# Sequence variants of a minibinder against a SpoVT-AbrB domain-containing protein

The target was a SpoVT-AbrB domain-containing protein from Alphaproteobacteria.

Target sequence: MKKRQSLLDAVSEQILMATTRSYSPTKSKWITEADGNVRRVQVPIQLKKWWTQIPNGKLHLCVFSKGKPLELEPGKTAIEIEGIAELIPTLKLVHQSIELGDFDDLF

Starting binder sequence: DNSSSPYVSVREFLMRIIRKARREYIRSGGKDAEKYRRRFRDLIDFAREFNVLSDEEIREVEEEFRAAQ

All structures and binding outcomes described here were predicted computationally, and none was measured experimentally.

## Y7N/F13R

Y7N/F13R greatly impaired predicted binding relative to the starting design, which remained the reference. In binder helix 1, F13 had packed against target I79, L93, V94, S97 and F103. Arginine instead formed salt bridges with target E73 and D102, probably a poor exchange for covering that largely hydrophobic patch. On the binder's strand, N7 hydrogen-bonded to target H60 and E80, but its effect could not be separated.

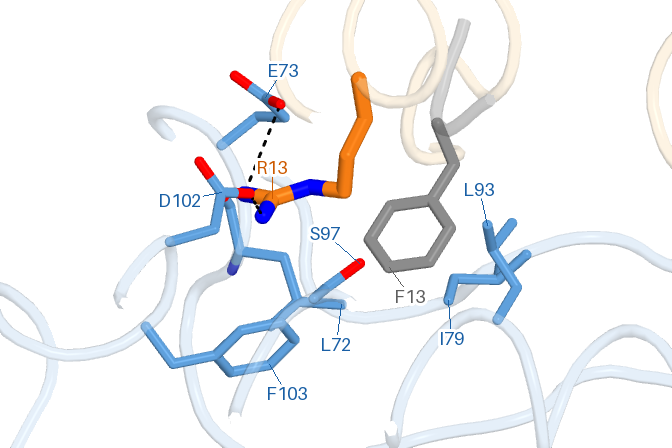
F13R with target I79, L93, E73 and D102, showing the old side chain in gray, the new one in orange and target residues in blue. These views use one predicted model apiece and draw its polar contacts as dashes; only those that persist from model to model count as bonds in the text.

## D1S/R39F

For predicted binding, D1S/R39F was beneficial, and this variant became the reference. In binder helix 2, R39 had formed a salt bridge with target E99 and touched L100, whereas F39 packed against both. Binder Y36 also reached target L100, and binder D42 gained a hydrogen bond to target Q96. Binder position 1 made no stable contact before or after, so the aromatic ring was the likelier contributor.

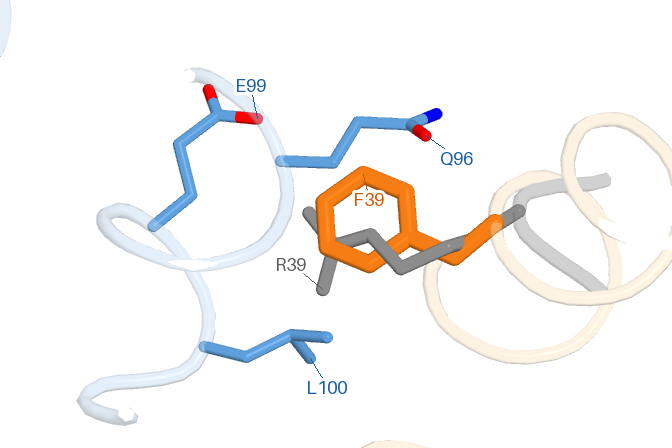
R39F with target Q96, E99 and L100.

## F13V/E24S

With F13V/E24S, predicted binding moved sharply downward. Valine at binder position 13 still touched target I79 but no longer reached L93, V94 or F103, suggesting that a hydrophobic side chain also needed sufficient size here. Farther along helix 1, E24S removed a contact with target L100 and may have added to the loss.

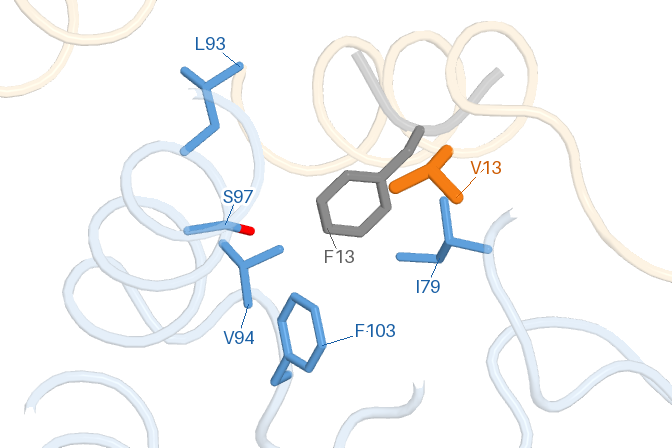
F13V with target I79, L93, V94 and F103.

## V8L/R16S/E24R

In the V8L/R16S/E24R variant, the binder's modelled hold on the target was stronger, and all three changes were carried forward. The longer L8 preserved the binder strand's backbone pairing with target A78 and E80 while adding hydrophobic contact with L72. In binder helix 1, S16 gave up salt bridges to target E73 and D102 but hydrogen-bonded to E73. Binder R24 now paired with target D102 and bonded to the G101 backbone. No single change could be credited.

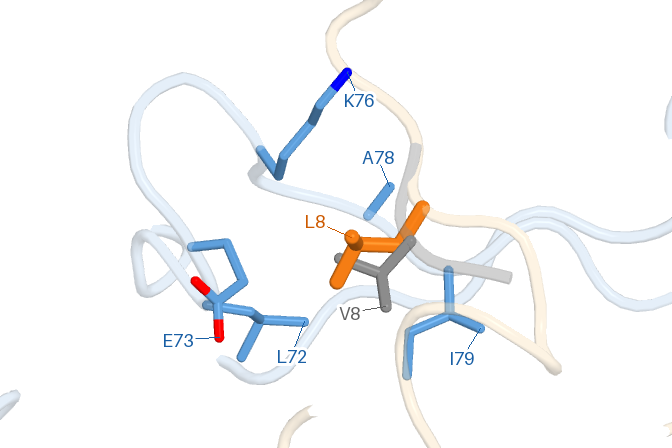
V8L with target L72, E73, K76 and A78.

## S5K/L43I

The binder next received S5K/L43I, and the predicted outcome was an improvement, making this the reference. Local contacts did not explain the gain: binder loop position 5 kept its backbone hydrogen bond to target K76, and position 43 in helix 2 still only grazed target L93. Elsewhere, binder Y7, F13 and I17 gained contacts with target E80, T90 and L93, respectively, perhaps through a small shift in seating.

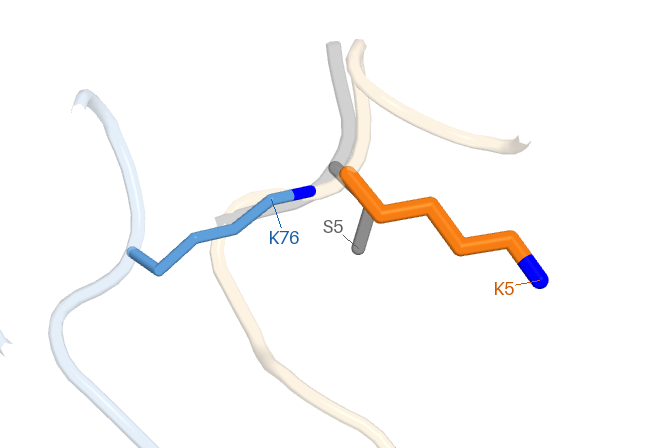
S5K with target K76.

## K20E/R38Q/F46V

K20E/R38Q/F46V severely impaired modelled binding. Binder K20 had formed a salt bridge with target E73 and a hydrogen bond to the L72 backbone, whereas glutamate placed a negative charge beside target D102. In binder helix 2, F46 had covered target P89, T90 and L93, of which valine retained only L93. Both repulsion and lost packing were plausible causes, while binder position 38 had little contact to lose.

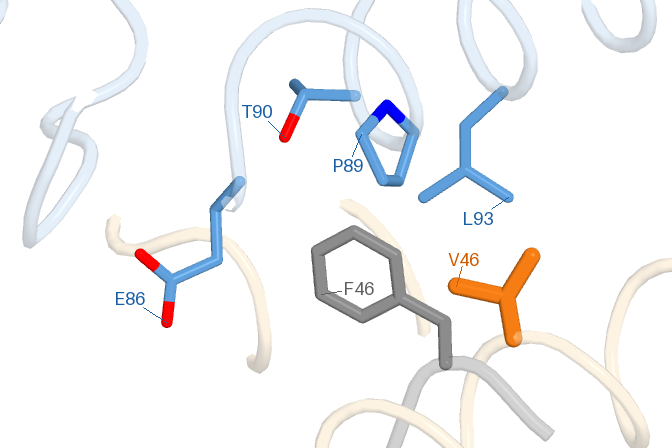
F46V with target P89, T90 and L93.

## F13L/F39K/F46Y

For computed binding, F13L/F39K/F46Y was harmful. Binder L13 retained target I79 but lost T90 and V94. Binder K39 hydrogen-bonded to target S97 but lost L93, while binder Y46 preserved the ring's contacts and added a hydrogen bond to target T90. The new polar bonds apparently did not make up for the reduced hydrophobic packing.

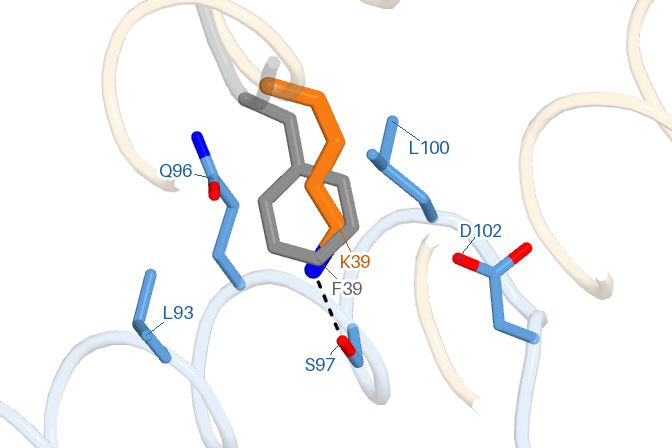
F39K with target L93, Q96, S97 and L100.

## Y7R/F50L

With Y7R/F50L, the direction of predicted binding was downward. On the binder's strand, R7 formed a salt bridge with target E80 but lost the tyrosine's contact with A78. In binder helix 2, F50 had lain against target A85, E86 and P89, whereas leucine reached only E86. Either change may have mattered, since each removed a broad aromatic face.

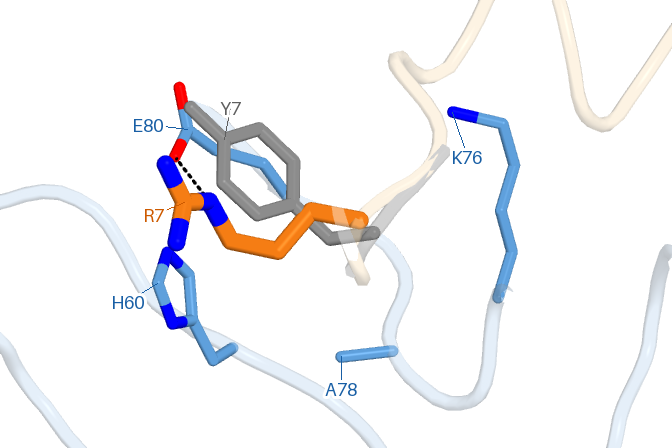
Y7R with target H60, K76, A78 and E80.

## S3K/P6N

In the S3K/P6N variant, the binder's predicted hold was essentially unchanged, and the reference was retained. In the binder's N-terminal loop, N6 kept the backbone pairing with target T77, which evidently did not require proline. Backbone hydrogen bonds from binder position 3 to target K76 and from binder A21 to target D102 disappeared at no apparent cost.

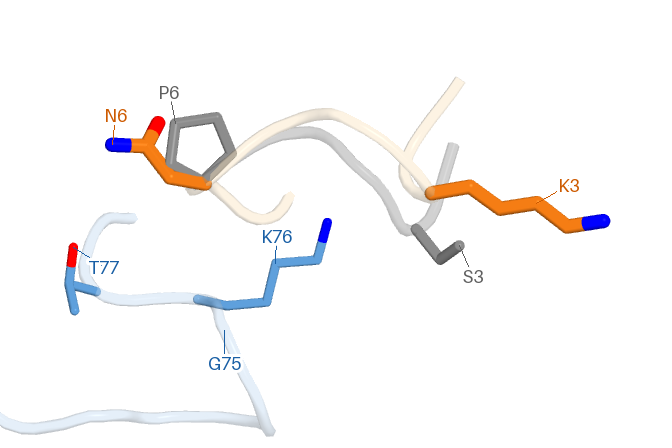
P6N and S3K with target G75, K76 and T77.

## L8H/D42N/F50R

The changes L8H/D42N/F50R were introduced, and the computed outcome was a decline. Binder H8 maintained the strand pairing and touched target I79 but lost L72. Binder R50 exchanged ring packing for a salt bridge with target E86 and a hydrogen bond to the A85 backbone. Because binder N42 still bonded to target Q96, the polar replacements at 8 and 50 were the more probable causes.

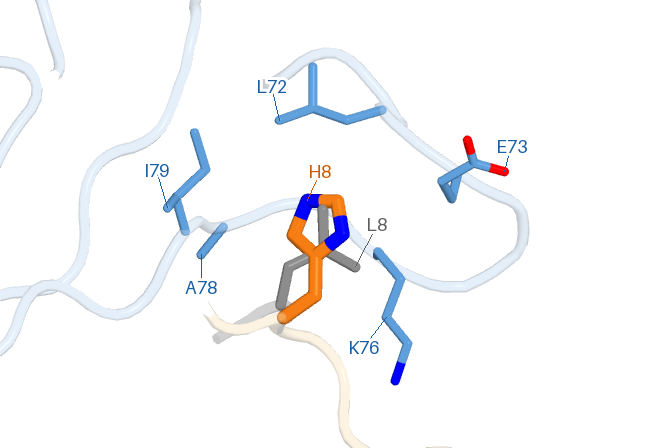
L8H with target L72, E73, K76 and I79.

## K5R/A21V/F46Q

K5R/A21V/F46Q impaired predicted binding. Glutamine at binder position 46, like valine earlier, touched target L93 but left P89 and T90. Binder R5 kept its backbone bond to target K76, and binder V21 in helix 1 traded a backbone bond to target D102 for contact with L100. Loss of the ring was a plausible explanation, although it was not tested alone.

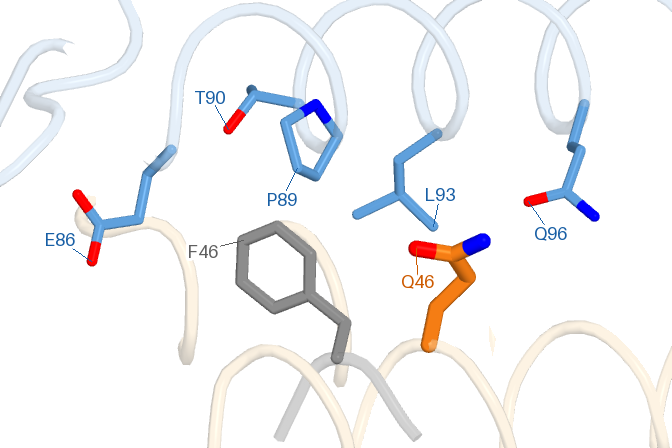
F46Q with target P89, T90 and L93.

## S3M/F46L

For modelled binding, S3M/F46L was detrimental. Binder L46 contacted target P89, K92 and L93 but no longer T90, and binder L8 lost target L72. Binder M3 lost the backbone bond to target K76, but that loss had been tolerated in S3K/P6N. This pointed to position 46, where even a sizeable aliphatic side chain seemed an inadequate substitute for phenylalanine.

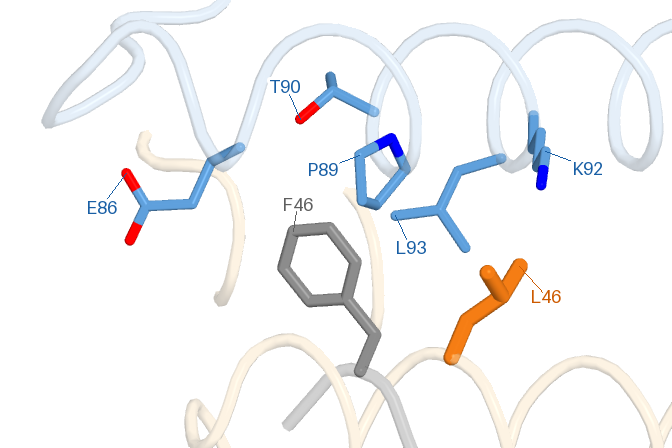
F46L with target P89, T90, K92 and L93.

## N2Y/L8W

With N2Y/L8W, computed binding shifted downward. In the binder's loop, Y2 lost the backbone hydrogen bond to target K76. On its strand, W8 touched the same target residues as leucine, namely L72, E73 and K76, while binder S16 stopped packing against target E73. The bulkier ring may have fitted less well, but the contacts did not establish a cause.

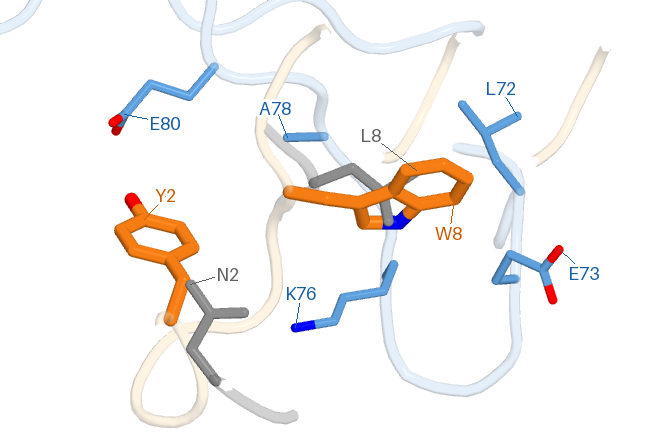
L8W and N2Y with target L72, E73 and K76.

## S9T/E49K

In the S9T/E49K variant, the expected hold on the target was about the same, and neither change was kept. Binder strand position 9 only brushed target I79 and E80 as either serine or threonine. Position 49 in binder helix 2 had no lasting target contact, consistent with its tolerance of a charge reversal.

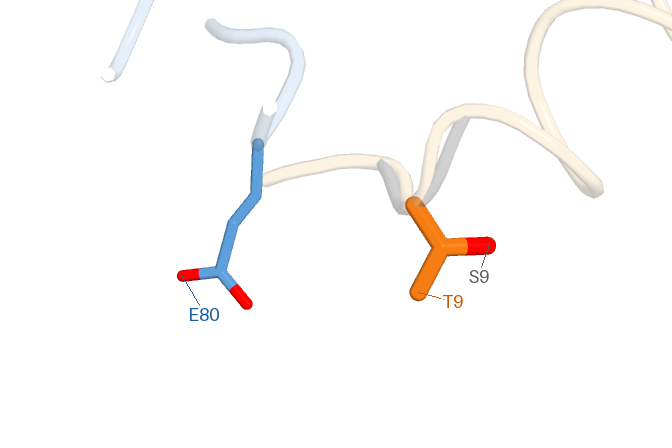
S9T with target E80.

## R24E/R38K

The binder was given R24E/R38K, with no appreciable change in predicted binding, so the reference stood. Binder position 24 lost its salt bridge to target D102 and its hydrogen bonds to the L100 and G101 backbones, and the glutamate lay near the like-charged target D105. A new salt bridge from binder R23 to that aspartate may have compensated, or the lost bonds may have contributed little. Binder position 38 remained marginal to the interface.

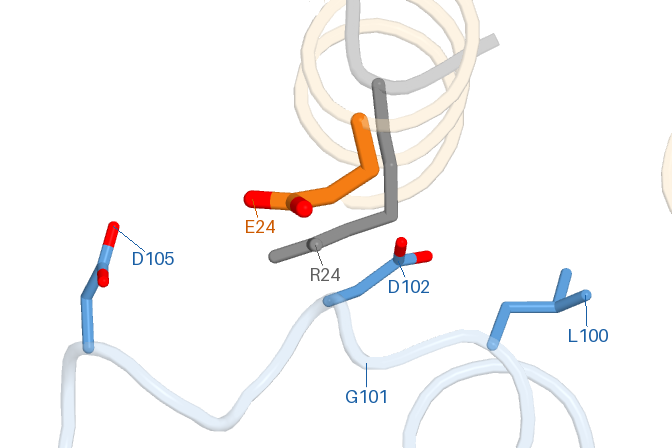
R24E with target L100, G101, D102 and D105.

## N2Q/V10F

N2Q/V10F weakened modelled binding. At the start of binder helix 1, V10 had packed against target I81. Phenylalanine instead touched target T90 and made a backbone hydrogen bond with E80, possibly because the ring was too large for the valine's place. Binder Q2 lost the backbone bond to target K76, and binder R19 lost its salt bridge to target E73, leaving the cause unresolved.

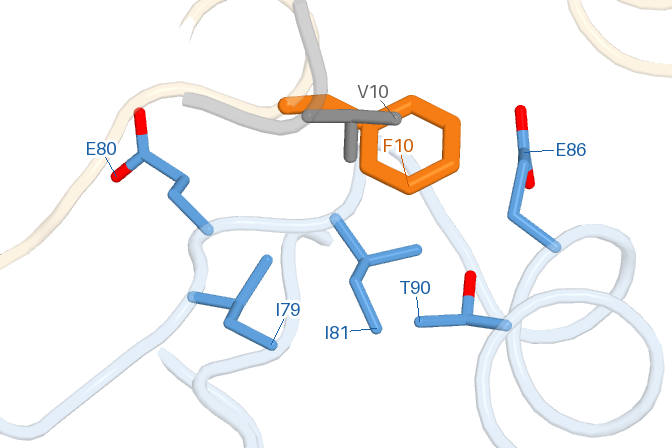
V10F with target E80, I81 and T90.

## F39H/I43L

For predicted binding, F39H/I43L was unfavorable. Binder H39 hydrogen-bonded to target Q96, S97 and D102 but, like lysine earlier, lost L93. Binder I17 also lost target L93, although the restored binder L43 packed against it. The result fitted a preference for a nonpolar ring at 39, but I43L also undid part of an earlier favorable pair.

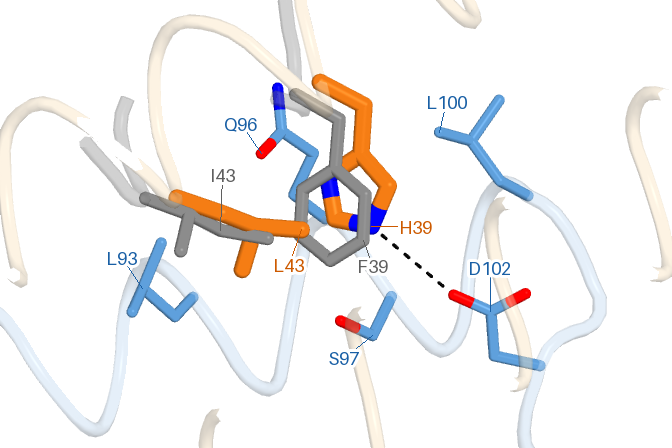
F39H and I43L with target L93, Q96, S97, L100 and D102.

## V10N/K20R/D42N

In the V10N/K20R/D42N variant, the computed hold was comparable to that of the reference, which was kept. Binder N10 replaced contact with target I81 by a hydrogen bond to E86. Binder R20 preserved the bond to the target L72 backbone and formed a salt bridge with D105, while binder N42 still bonded to target Q96. Unlike K20E, K20R retained a positive charge, which presumably suited these acidic surroundings.

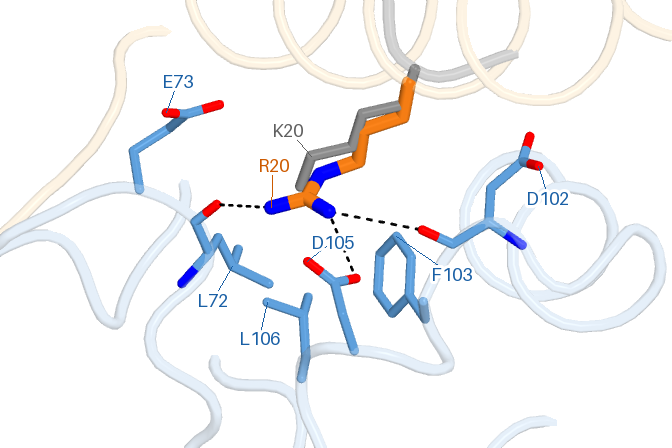
K20R with target L72, E73, D102 and D105.

## P6Y/F46L/F50N

The changes P6Y/F46L/F50N were made, and the predicted outcome was a steep decline. Binder Y6 kept its backbone pairing with target T77. Binder L46 again lost target T90, and binder N50 retained target P89 without A85 or E86. The drop exceeded that of S3M/F46L, suggesting that removing both neighboring rings compounded the damage, although P6Y could have contributed.

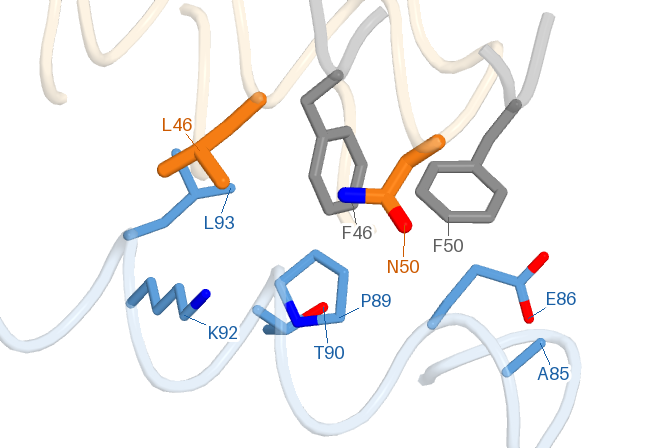
F46L and F50N with target A85, E86, P89, T90 and L93.

## The resulting design and the target's preferences

The best design was the reference established by S5K/L43I. It carried D1S/S5K/V8L/R16S/E24R/R39F/L43I and was predicted to bind far better than the starting design, with a confidently modelled interface.

Final binder sequence: SNSSKPYLSVREFLMSIIRKARRRYIRSGGKDAEKYRRFFRDIIDFAREFNVLSDEEIREVEEEFRAAQ

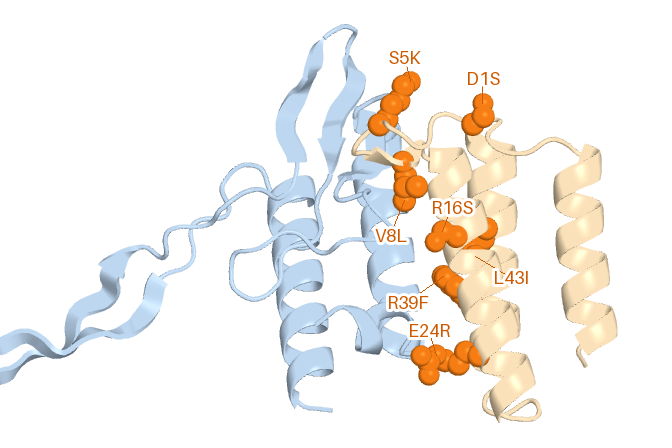
The final complex, with the target in pale blue, the binder in pale orange and side chains that differ from the start as orange spheres.

The predictions favored a binder that covered the target helix from A85 to L100 with phenylalanines. Binder F13 lay against target I79, T90 and V94; binder F39 against target L93, Q96, S97 and L100; binder F46 against target P89, T90 and L93; and binder F50 against target A85, E86 and P89. Alongside them, the favored binder strand paired with the backbone of target A78 and E80, carrying an aromatic residue at 7 and a medium-sized hydrophobic residue, leucine, at 8.

Near target E73 and D102, the predictions favored a positive charge at binder position 20, whereas the charge at 24 appeared dispensable. Binder positions 3, 6, 9, 38, 42 and 49 each accepted at least one substitution. Because changes were always combined, these preferences remained inferences. On that basis, the features to avoid in the binder were bulky rings at 8 or 10, a negative charge at 20 and, above all, smaller or polar replacements for the interface phenylalanines, even when these offered new hydrogen bonds or salt bridges.